# Fitting a minibinder to a Methanosarcina protein adenylyltransferase

The binder covers a mixed surface on a protein adenylyltransferase from Methanosarcina: a leucine-rich helix, a neighbouring strand, and loops bearing both acidic and basic side chains. All structures and binding effects described here are computed predictions, and none has been measured in a laboratory.

Target sequence: MQTAEEREELFRKISSFLKKYGATRVSIFGSYVRGEEKPESDIDVLVEFADRKSLLTLVNIELELSDYLGIKVDLLTEKSISPYLIDGIKKEAKVISE

Starting binder, 85 residues: SKEELKEKLKELLIKAGFDESVVEELMENPHSKSIYDLMTEAAEGAKKYSPRASIIILKAAKFAVANNDEEMLREAIELIEKFLQ

Predicted starting complex, target first:
């Protein structure tokens, strides 16, 4: 379990990283928002980009971010989320950059 | 069609030697919370490619299926075909 200060620093690292790739909005959801993460938990990140990213670019961004943090990252775009799940995700999501 | 591309992608992933149950789960439930762990296990168990190459292949497939986007599905197929030779 991370302290609130450690979690805030983690979120700042994520937002700074993704902004360098042109992210226009970055949100965290799932266990890291609820404070329920385990050592093996992925961090769930919802990202919006201004422009379409190629498939390999998206994979590279996810892998590089995971390597940078030392934490498994599940990077999602709004288009990649089931319409039936998106409202629930947006309800719990914490916007960490806009 | 997107369904034809998804069937081709599934066939290629199985031909590449990835665990068929993991491939099926990826194709049906790419948004599943368990899919990341399943892909990691499949990549580590793969015999034909390094774990790093394997996870790139599987993540590309996951992104393409999750986005349900014809261009991404074609990109994923092209990537895997290069690895298969």
């Amino acid at each position: 379990m991370q302290t609130a200060e450690e979690r805030e620093e983690l979120f700042r690292k994520i937002s700074s990283f993704l902004k360098k790739y042109g992210a226009t909005r970055v949100s965290i959801f799932g266990s890291y928002v609820r404070g329920e993460e385990k050592p093996e938990s992925d961090i769930d990140v919802l990202v919006e980009f201004a422009d379409r990213k190629s498939l390999l670019t998206l994979v590279n961004i996810e892998l590089e971010l995971s390597d940078y943090l030392g934490i498994k990252v599940d990077l999602l775009t709004e288009k990649s989320i089931s319409p039936y799940l998106i409202d629930g995700i947006k309800k719990e999501a914490k916007v960490i950059s806009e | 069609s997107k369904e034809e591309l998804k069937e081709k992608l599934k066939e290629l992933l199985i031909k590449a030697g990835f665990d068929e149950s993991v491939v099926e789960e990826l194709m049906e439930n790419p948004h599943s919370k368990s899919i990341y762990d399943l892909m990691t296990e499949a990549a580590e168990g793969a015999k034909k490619y390094s774990p790093r190459a394997s996870i790139i292949i599987l993540k590309a497939a996951k992104f393409a299926v999750a986005n349900n986007d014809e261009e991404m599905l074609r990109e994923a197929i092209e990537l895997i075909e290069k690895f298969l030779q």

Each step makes swaps in the incumbent, the best design so far, and is judged against it. Swaps always refer to binder residues.

## 1. H31N/N67E

For predicted binding, is H31N/N67E an upgrade or a downgrade? An upgrade.

In a binder loop, Asn31 keeps the histidine's hydrogen bond to the backbone of target Ser80, but rests against target Leu76 instead of Ser80 and Ile81. On helix 4, Glu67 retains the asparagine's contact with target Ser80, reaches Lys79 and hydrogen-bonds to Thr77. An acid plausibly suits this hydroxyl and lysine neighbourhood, though either swap could be responsible. Both carry forward.

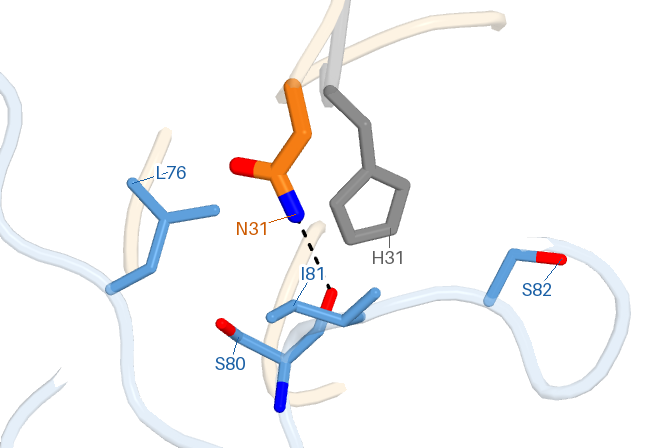
H31N is shown with the old side chain in gray, the new in orange, and target Leu76, Ser80, Ile81 and Ser82 in blue. Only one of the repeated predictions is pictured each time, with dashes for its possible hydrogen bonds; the discussion ignores those that don't recur across predictions.

## 2. K59A/A66P

Is binding predicted to be lost with K59A/A66P? Yes, it declines sharply, and the variant cannot be placed reliably.

In the incumbent's helix 4, Lys59 lies along target Val59 and Leu63 and forms a salt bridge with Glu62, while binder Ala66 meets target Ser80. Alanine lacks the lysine's reach and charge, and proline may distort the helix. The incumbent stays.

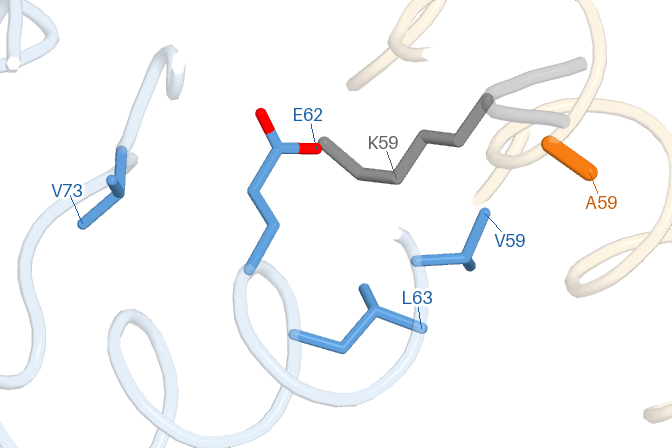
K59A is overlaid on the earlier design's pose, near target Val59, Glu62 and Leu63.

## 3. Y36I/M72L

Is Y36I/M72L a stronger or weaker predicted binder than the incumbent? Neither; they are about on par.

On helix 3, Ile36 trades the tyrosine's contact with target Lys72 for one with Asp74. On helix 5, Leu72 settles against target Leu55, which the methionine only grazes. Binder Arg52 gains target Leu63, while binder Asn31 loses target Leu76. These changes may cancel, and neither swap is kept.

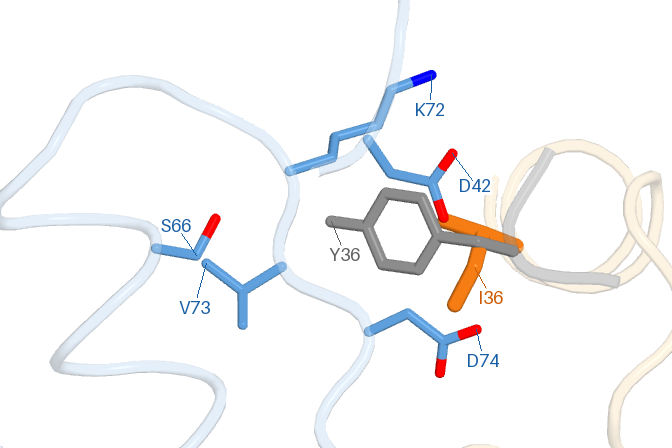
Y36I is drawn with target Asp42, Lys72 and Asp74.

## 4. D37E/A66D

Does D37E/A66D leave predicted affinity intact? No, it drops steeply.

Binder Asp37, on helix 3, forms a salt bridge with target Lys72, whereas the longer glutamate finds no lasting partner. Binder Asp66 replaces alanine's contact with target Ser80 with a negative charge close to Asp74, a likely repulsion. Binder Asn31, Glu67 and Asp69 also shed contacts. The pair is discarded.

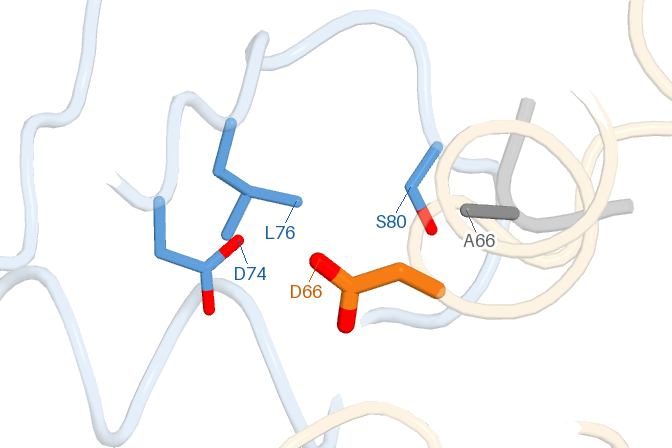
A66D is drawn with target Asp74, Leu76 and Ser80.

## 5. I56T/E75D

Does I56T/E75D upgrade or downgrade predicted binding? It is a downgrade.

Binder position 56, on helix 4, only skims target Val59 and Leu63 with either side chain. On helix 5, Glu75 forms a salt bridge with target Arg52 and hydrogen-bonds to the backbone of Leu55. Aspartate still touches Leu55 but makes neither bond, probably because it is one carbon shorter. The incumbent holds.

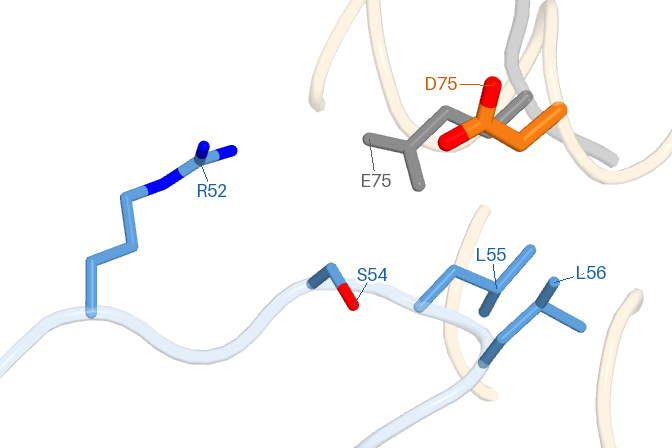
E75D is drawn with target Arg52, Ser54, Leu55 and Leu56.

## 6. A66N/L79W

Is binding lost with A66N/L79W? Yes, it is predicted to decline.

Binder Asn66 makes less contact with target Ser80 than alanine does, and binder Asn31 loses both target Leu76 and its hydrogen bond to Ser80. A larger residue at 66 may disturb this corner. On helix 5, Trp79 meets target Leu56 just as leucine does, gaining no partner for its bulk. Neither swap is kept.

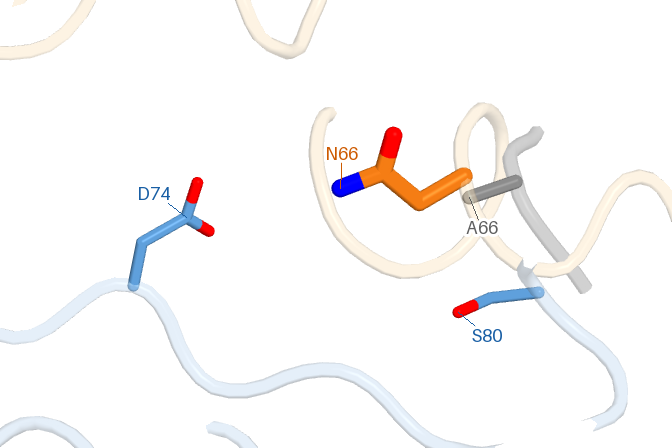
A66N is drawn with target Asp74 and Ser80.

## 7. F63H/E71A

Is F63H/E71A expected to bind more strongly or more weakly? Neither; it roughly matches the incumbent.

Binder Phe63, on helix 4, lies against target Leu58, Val59, Glu62 and Leu75. Histidine keeps Leu58 and Glu62 and adds a hydrogen bond to the latter. On helix 5, Ala71 gives up the glutamate's salt bridge with target Arg52. Apparently neither the phenyl ring nor that bridge is essential, but the incumbent remains.

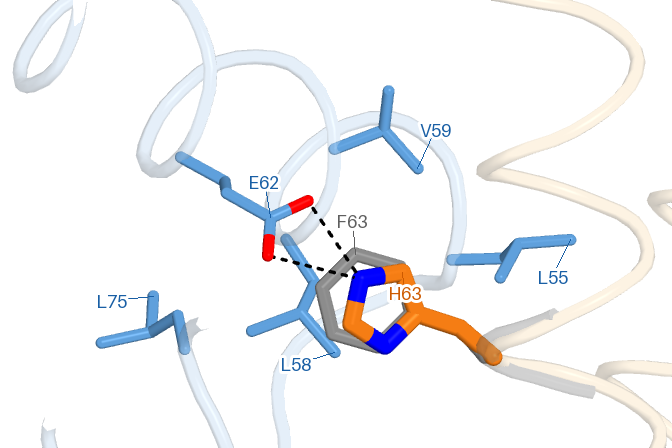
F63H is drawn with target Leu55, Leu58, Val59, Glu62 and Leu75.

## 8. E71Y/E75L

Is modelled affinity intact after E71Y/E75L? No, it falls heavily, and no trustworthy complex emerges.

Both binder glutamates pair with target Arg52 in the incumbent, and Glu75 also bonds to the backbone of target Leu55. Tyrosine and leucine carry no charge, and leucine's side chain cannot hydrogen-bond. Since step 7 tolerates losing Glu71, losing Glu75 is the likelier cause, although tyrosine's bulk may contribute. The pair is dropped.

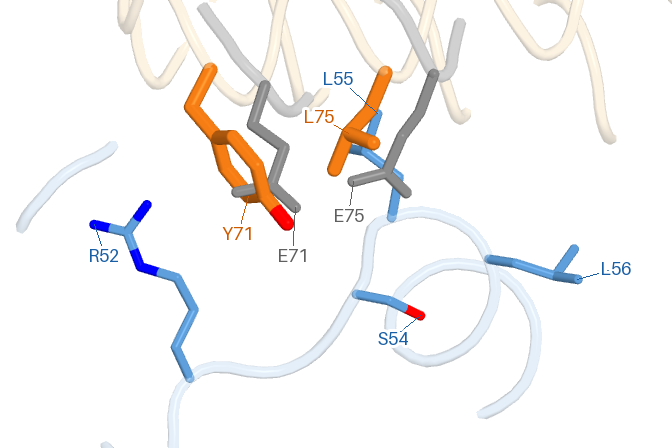
E75L and E71Y are drawn with target Arg52, Ser54, Leu55 and Leu56.

## 9. E67Q/E71D

For computed binding, is E67Q/E71D an upgrade or a downgrade? A downgrade.

Binder Gln67 keeps the hydrogen bond to target Thr77 and the contact with Ser80, but leaves Lys79. Asp69, in the following binder loop, loses its salt bridge to that lysine too, suggesting that the charge at 67 helps hold it. Binder Asp71 no longer pairs with target Arg52, so the cause is not isolated. The incumbent stays.

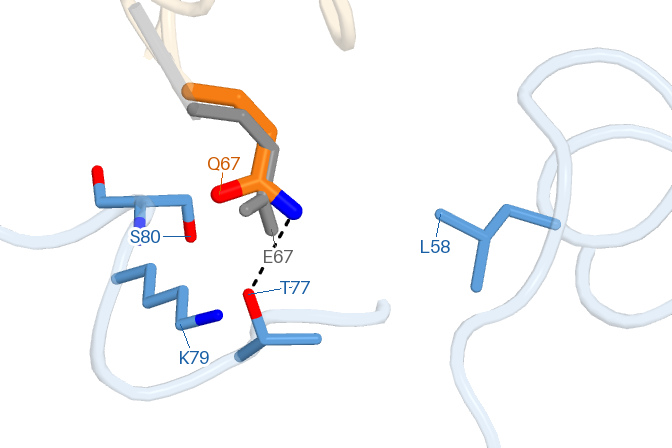
E67Q is drawn with target Thr77, Lys79 and Ser80.

## 10. F63R/D69Y

Does F63R/D69Y cost predicted binding? Yes, a great deal, and the binder's placement becomes uncertain.

Arginine puts a long, charged side chain where binder Phe63 meets the largely nonpolar patch around target Leu58 and Val59. Tyrosine removes the charge with which binder Asp69 bridges target Arg52 and Lys79. Either could explain the decline, and both are discarded.

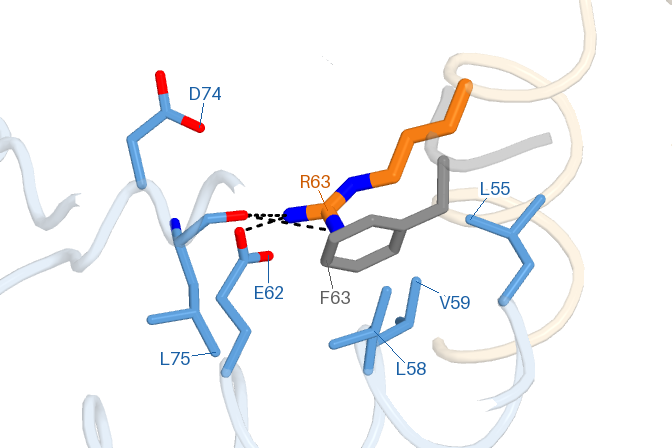
F63R is drawn with target Leu55, Leu58, Val59, Glu62 and Leu75.

## 11. N31I/E75W

Is N31I/E75W a stronger or weaker binder in the model? Much weaker.

Binder Ile31 still touches target Leu76 but loses the hydrogen bond to the Ser80 backbone. Binder Trp75 still touches target Leu55 but loses the bond to its backbone and the salt bridge with Arg52. Nonpolar contact seems a poor substitute for these polar links. The incumbent holds.

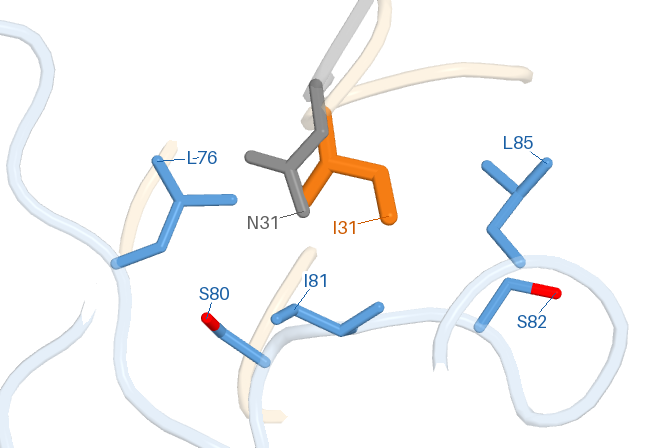
N31I is drawn with target Leu76, Ser80 and Ile81.

## 12. Y36V/D37N

Does Y36V/D37N leave predicted affinity intact? Better than intact: it increases greatly.

Where the tyrosine meets only target Lys72, binder Val36 nestles against Asp42, Lys72 and Asp74. Binder Asn37 replaces the salt bridge to target Lys72 with a hydrogen bond, and binder Arg52 gains target Leu63. The compact valine may let helix 3 sit closer, while a neutral amide may suit a lysine with acidic neighbours. Their shares cannot be separated, and both join the incumbent.

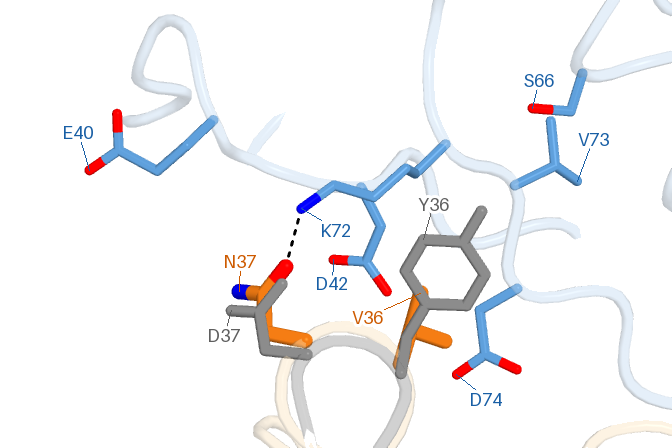
Y36V and D37N are drawn with target Glu40, Asp42, Lys72 and Asp74.

## 13. A60G/M72L

Is A60G/M72L an upgrade or a downgrade for expected binding? A downgrade.

Binder Ala60, on helix 4, rests its methyl group on target Leu55. Glycine hardly reaches that leucine and also tends to loosen helices. Binder position 72 contacts target Leu55 as either methionine or leucine, so the glycine is the more visible suspect. Neither swap carries forward.

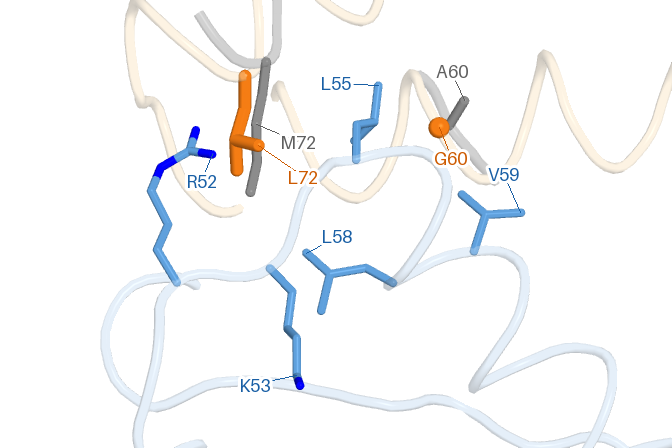
M72L and A60G are drawn with target Arg52, Leu55, Leu58 and Val59.

## 14. V36I/A76Y

Is binding predicted to suffer with V36I/A76Y? Yes, severely.

Binder Ile36 keeps target Lys72 and Asp74 but loses valine's contact with Asp42. On helix 5, Tyr76 presses against target Leu55, which alanine scarcely reaches. The contacts alone do not explain so large a fall, though a ring replacing a methyl group may crowd the site. The incumbent stays.

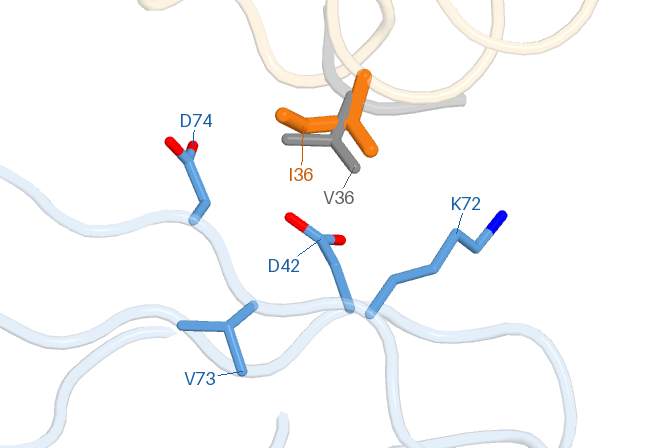
V36I is drawn with target Asp42, Lys72 and Asp74.

## 15. A66P/A76V

Is A66P/A76V a stronger or weaker predicted binder than the incumbent? Far weaker, with no dependable binding position.

Proline replaces the binder alanine beside target Ser80 and, lacking a backbone NH, may disrupt helix 4. Valine adds branching near target Leu55 and favors helices less than alanine does. The proline is shared with step 2 but is never tested alone. Both swaps are dropped.

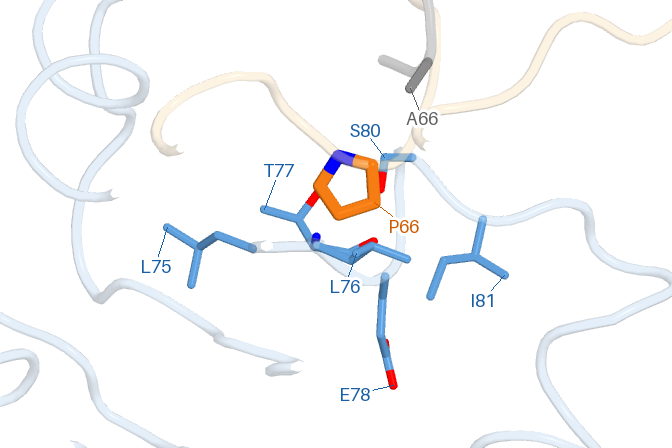
A66P is overlaid on the earlier design's pose, near target Leu76, Thr77 and Ser80.

## 16. N31R/D69E

Does computed affinity survive N31R/D69E intact? No, it drops sharply.

Binder Arg31 keeps target Leu76, hydrogen-bonds to Ser80 and adds a salt bridge with Asp74. Binder Glu69, however, loses aspartate's bridges to target Arg52 and Lys79, and binder Val36 and Phe63 shed contacts. The loop may need aspartate's exact length, or the arginine may displace its neighbours. The incumbent holds.

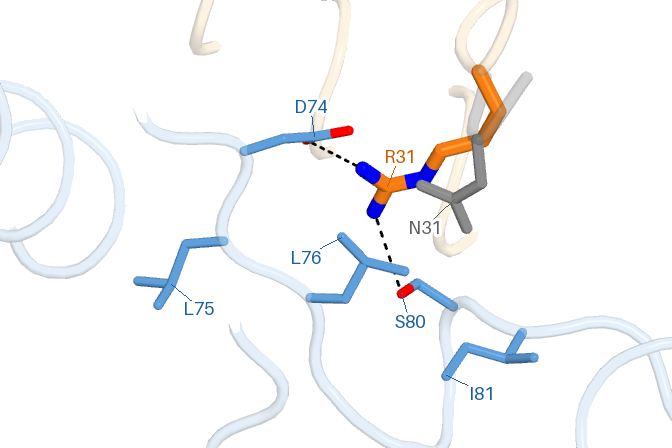
N31R is drawn with target Asp74, Leu76 and Ser80.

## 17. F63T/E71D

For predicted binding, is F63T/E71D an upgrade or a downgrade? An upgrade.

Binder Thr63 keeps target Leu55 but gives up Leu58, Val59, Glu62 and Leu75, and binder Asp71 loses the salt bridge to target Arg52. In exchange, binder Lys59 hydrogen-bonds to the backbone of target Val73, and binder Ala64 reaches target Leu55. Removing the ring may let helix 4 settle closer, though the threonine is not tested alone. Both swaps carry forward.

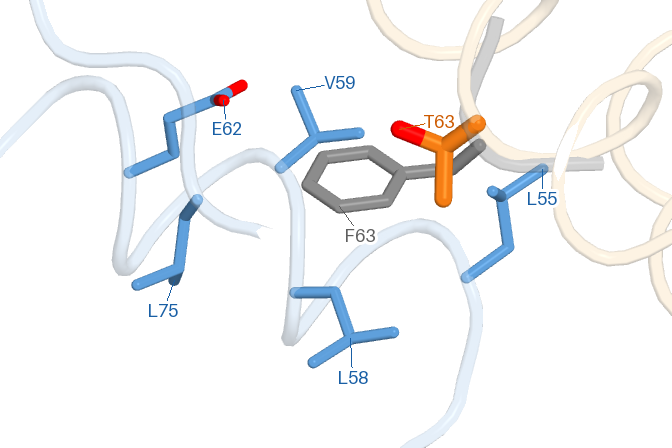
F63T is drawn with target Leu55, Leu58, Val59, Glu62 and Leu75.

## 18. R52H/M72L

Is binding lost with R52H/M72L? Yes, it is predicted to fall steeply, and the modelled complex is unreliable.

Binder Arg52, on helix 4, lies along target Leu63 and forms a salt bridge with Asp67. Histidine is shorter and mostly uncharged. Leucine replaces the binder methionine against target Leu55, but that swap causes no such collapse in steps 3 or 13, so suspicion falls on the histidine. The incumbent stays.

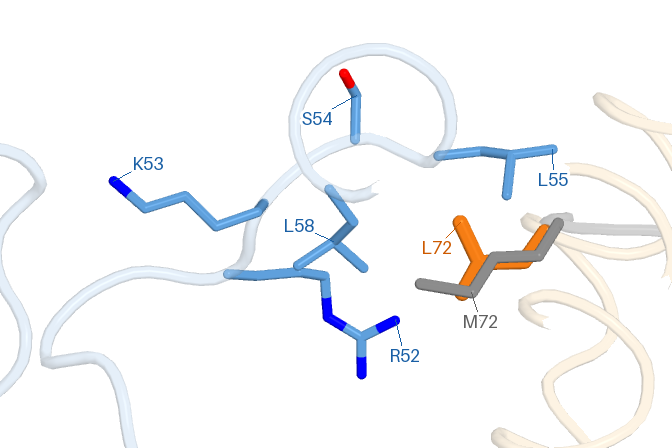
M72L is drawn with target Arg52, Leu55 and Leu58.

## 19. V36L/A60G

Is V36L/A60G expected to be stronger or weaker than the incumbent? Weaker.

Binder Leu36 meets target Asp42, Lys72 and Asp74, just as valine does. Binder Gly60 again gives up alanine's hold on target Leu55, while binder Asn31 loses target Leu76. The echo of step 13 points toward the glycine without proving it. Neither swap is kept.

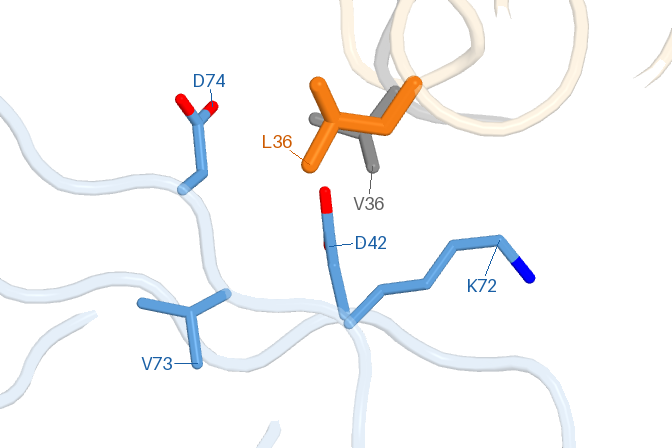
V36L is drawn with target Asp42, Lys72 and Asp74.

## What this target wants from a binder

The best design comes from step 17 and carries H31N/Y36V/D37N/F63T/N67E/E71D. It is predicted to bind far better than the start, with a confidently modelled interface.

Final binder: SKEELKEKLKELLIKAGFDESVVEELMENPNSKSIVNLMTEAAEGAKKYSPRASIIILKAAKTAVAENDEDMLREAIELIEKFLQ

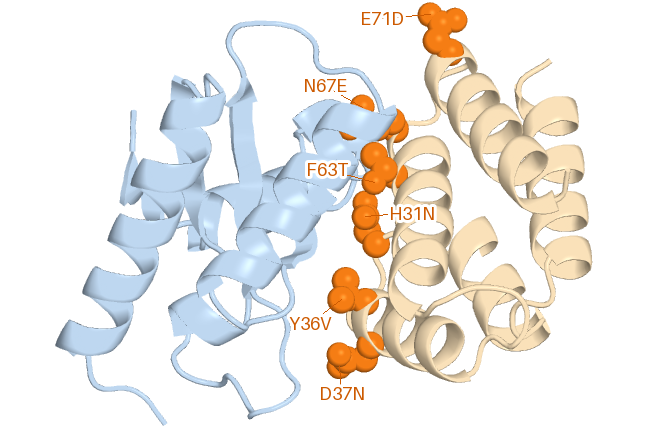
The whole final complex shows the target in pale blue, the binder in pale orange, and side chains that differ from the start as orange spheres.

Because the swaps come in pairs, preferences at single positions are inferences. Around target Leu55, the predictions favor small side chains at binder Ala60, Thr63 and Ala64, backed by Met72 and by Glu75, which reaches the leucine's backbone. Farther along that target helix, they favor long, positive side chains: binder Lys59 for target Glu62, and binder Arg52 for target Asp67.

By the target's strand, they favor compact Val36 and neutral Asn37 against target Lys72, with binder Lys62 pairing with target Asp74. Around target Ser80, they favor a hydrogen-bonding Asn31, a small Ala66 and an acidic Glu67, with binder Asp69 bridging target Arg52 and Lys79.

The predictions weigh against glycine at binder position 60, proline or larger polar residues at 66, extra bulk at 76, and replacing Arg52, Asp69 or Glu75, even with chemically similar residues.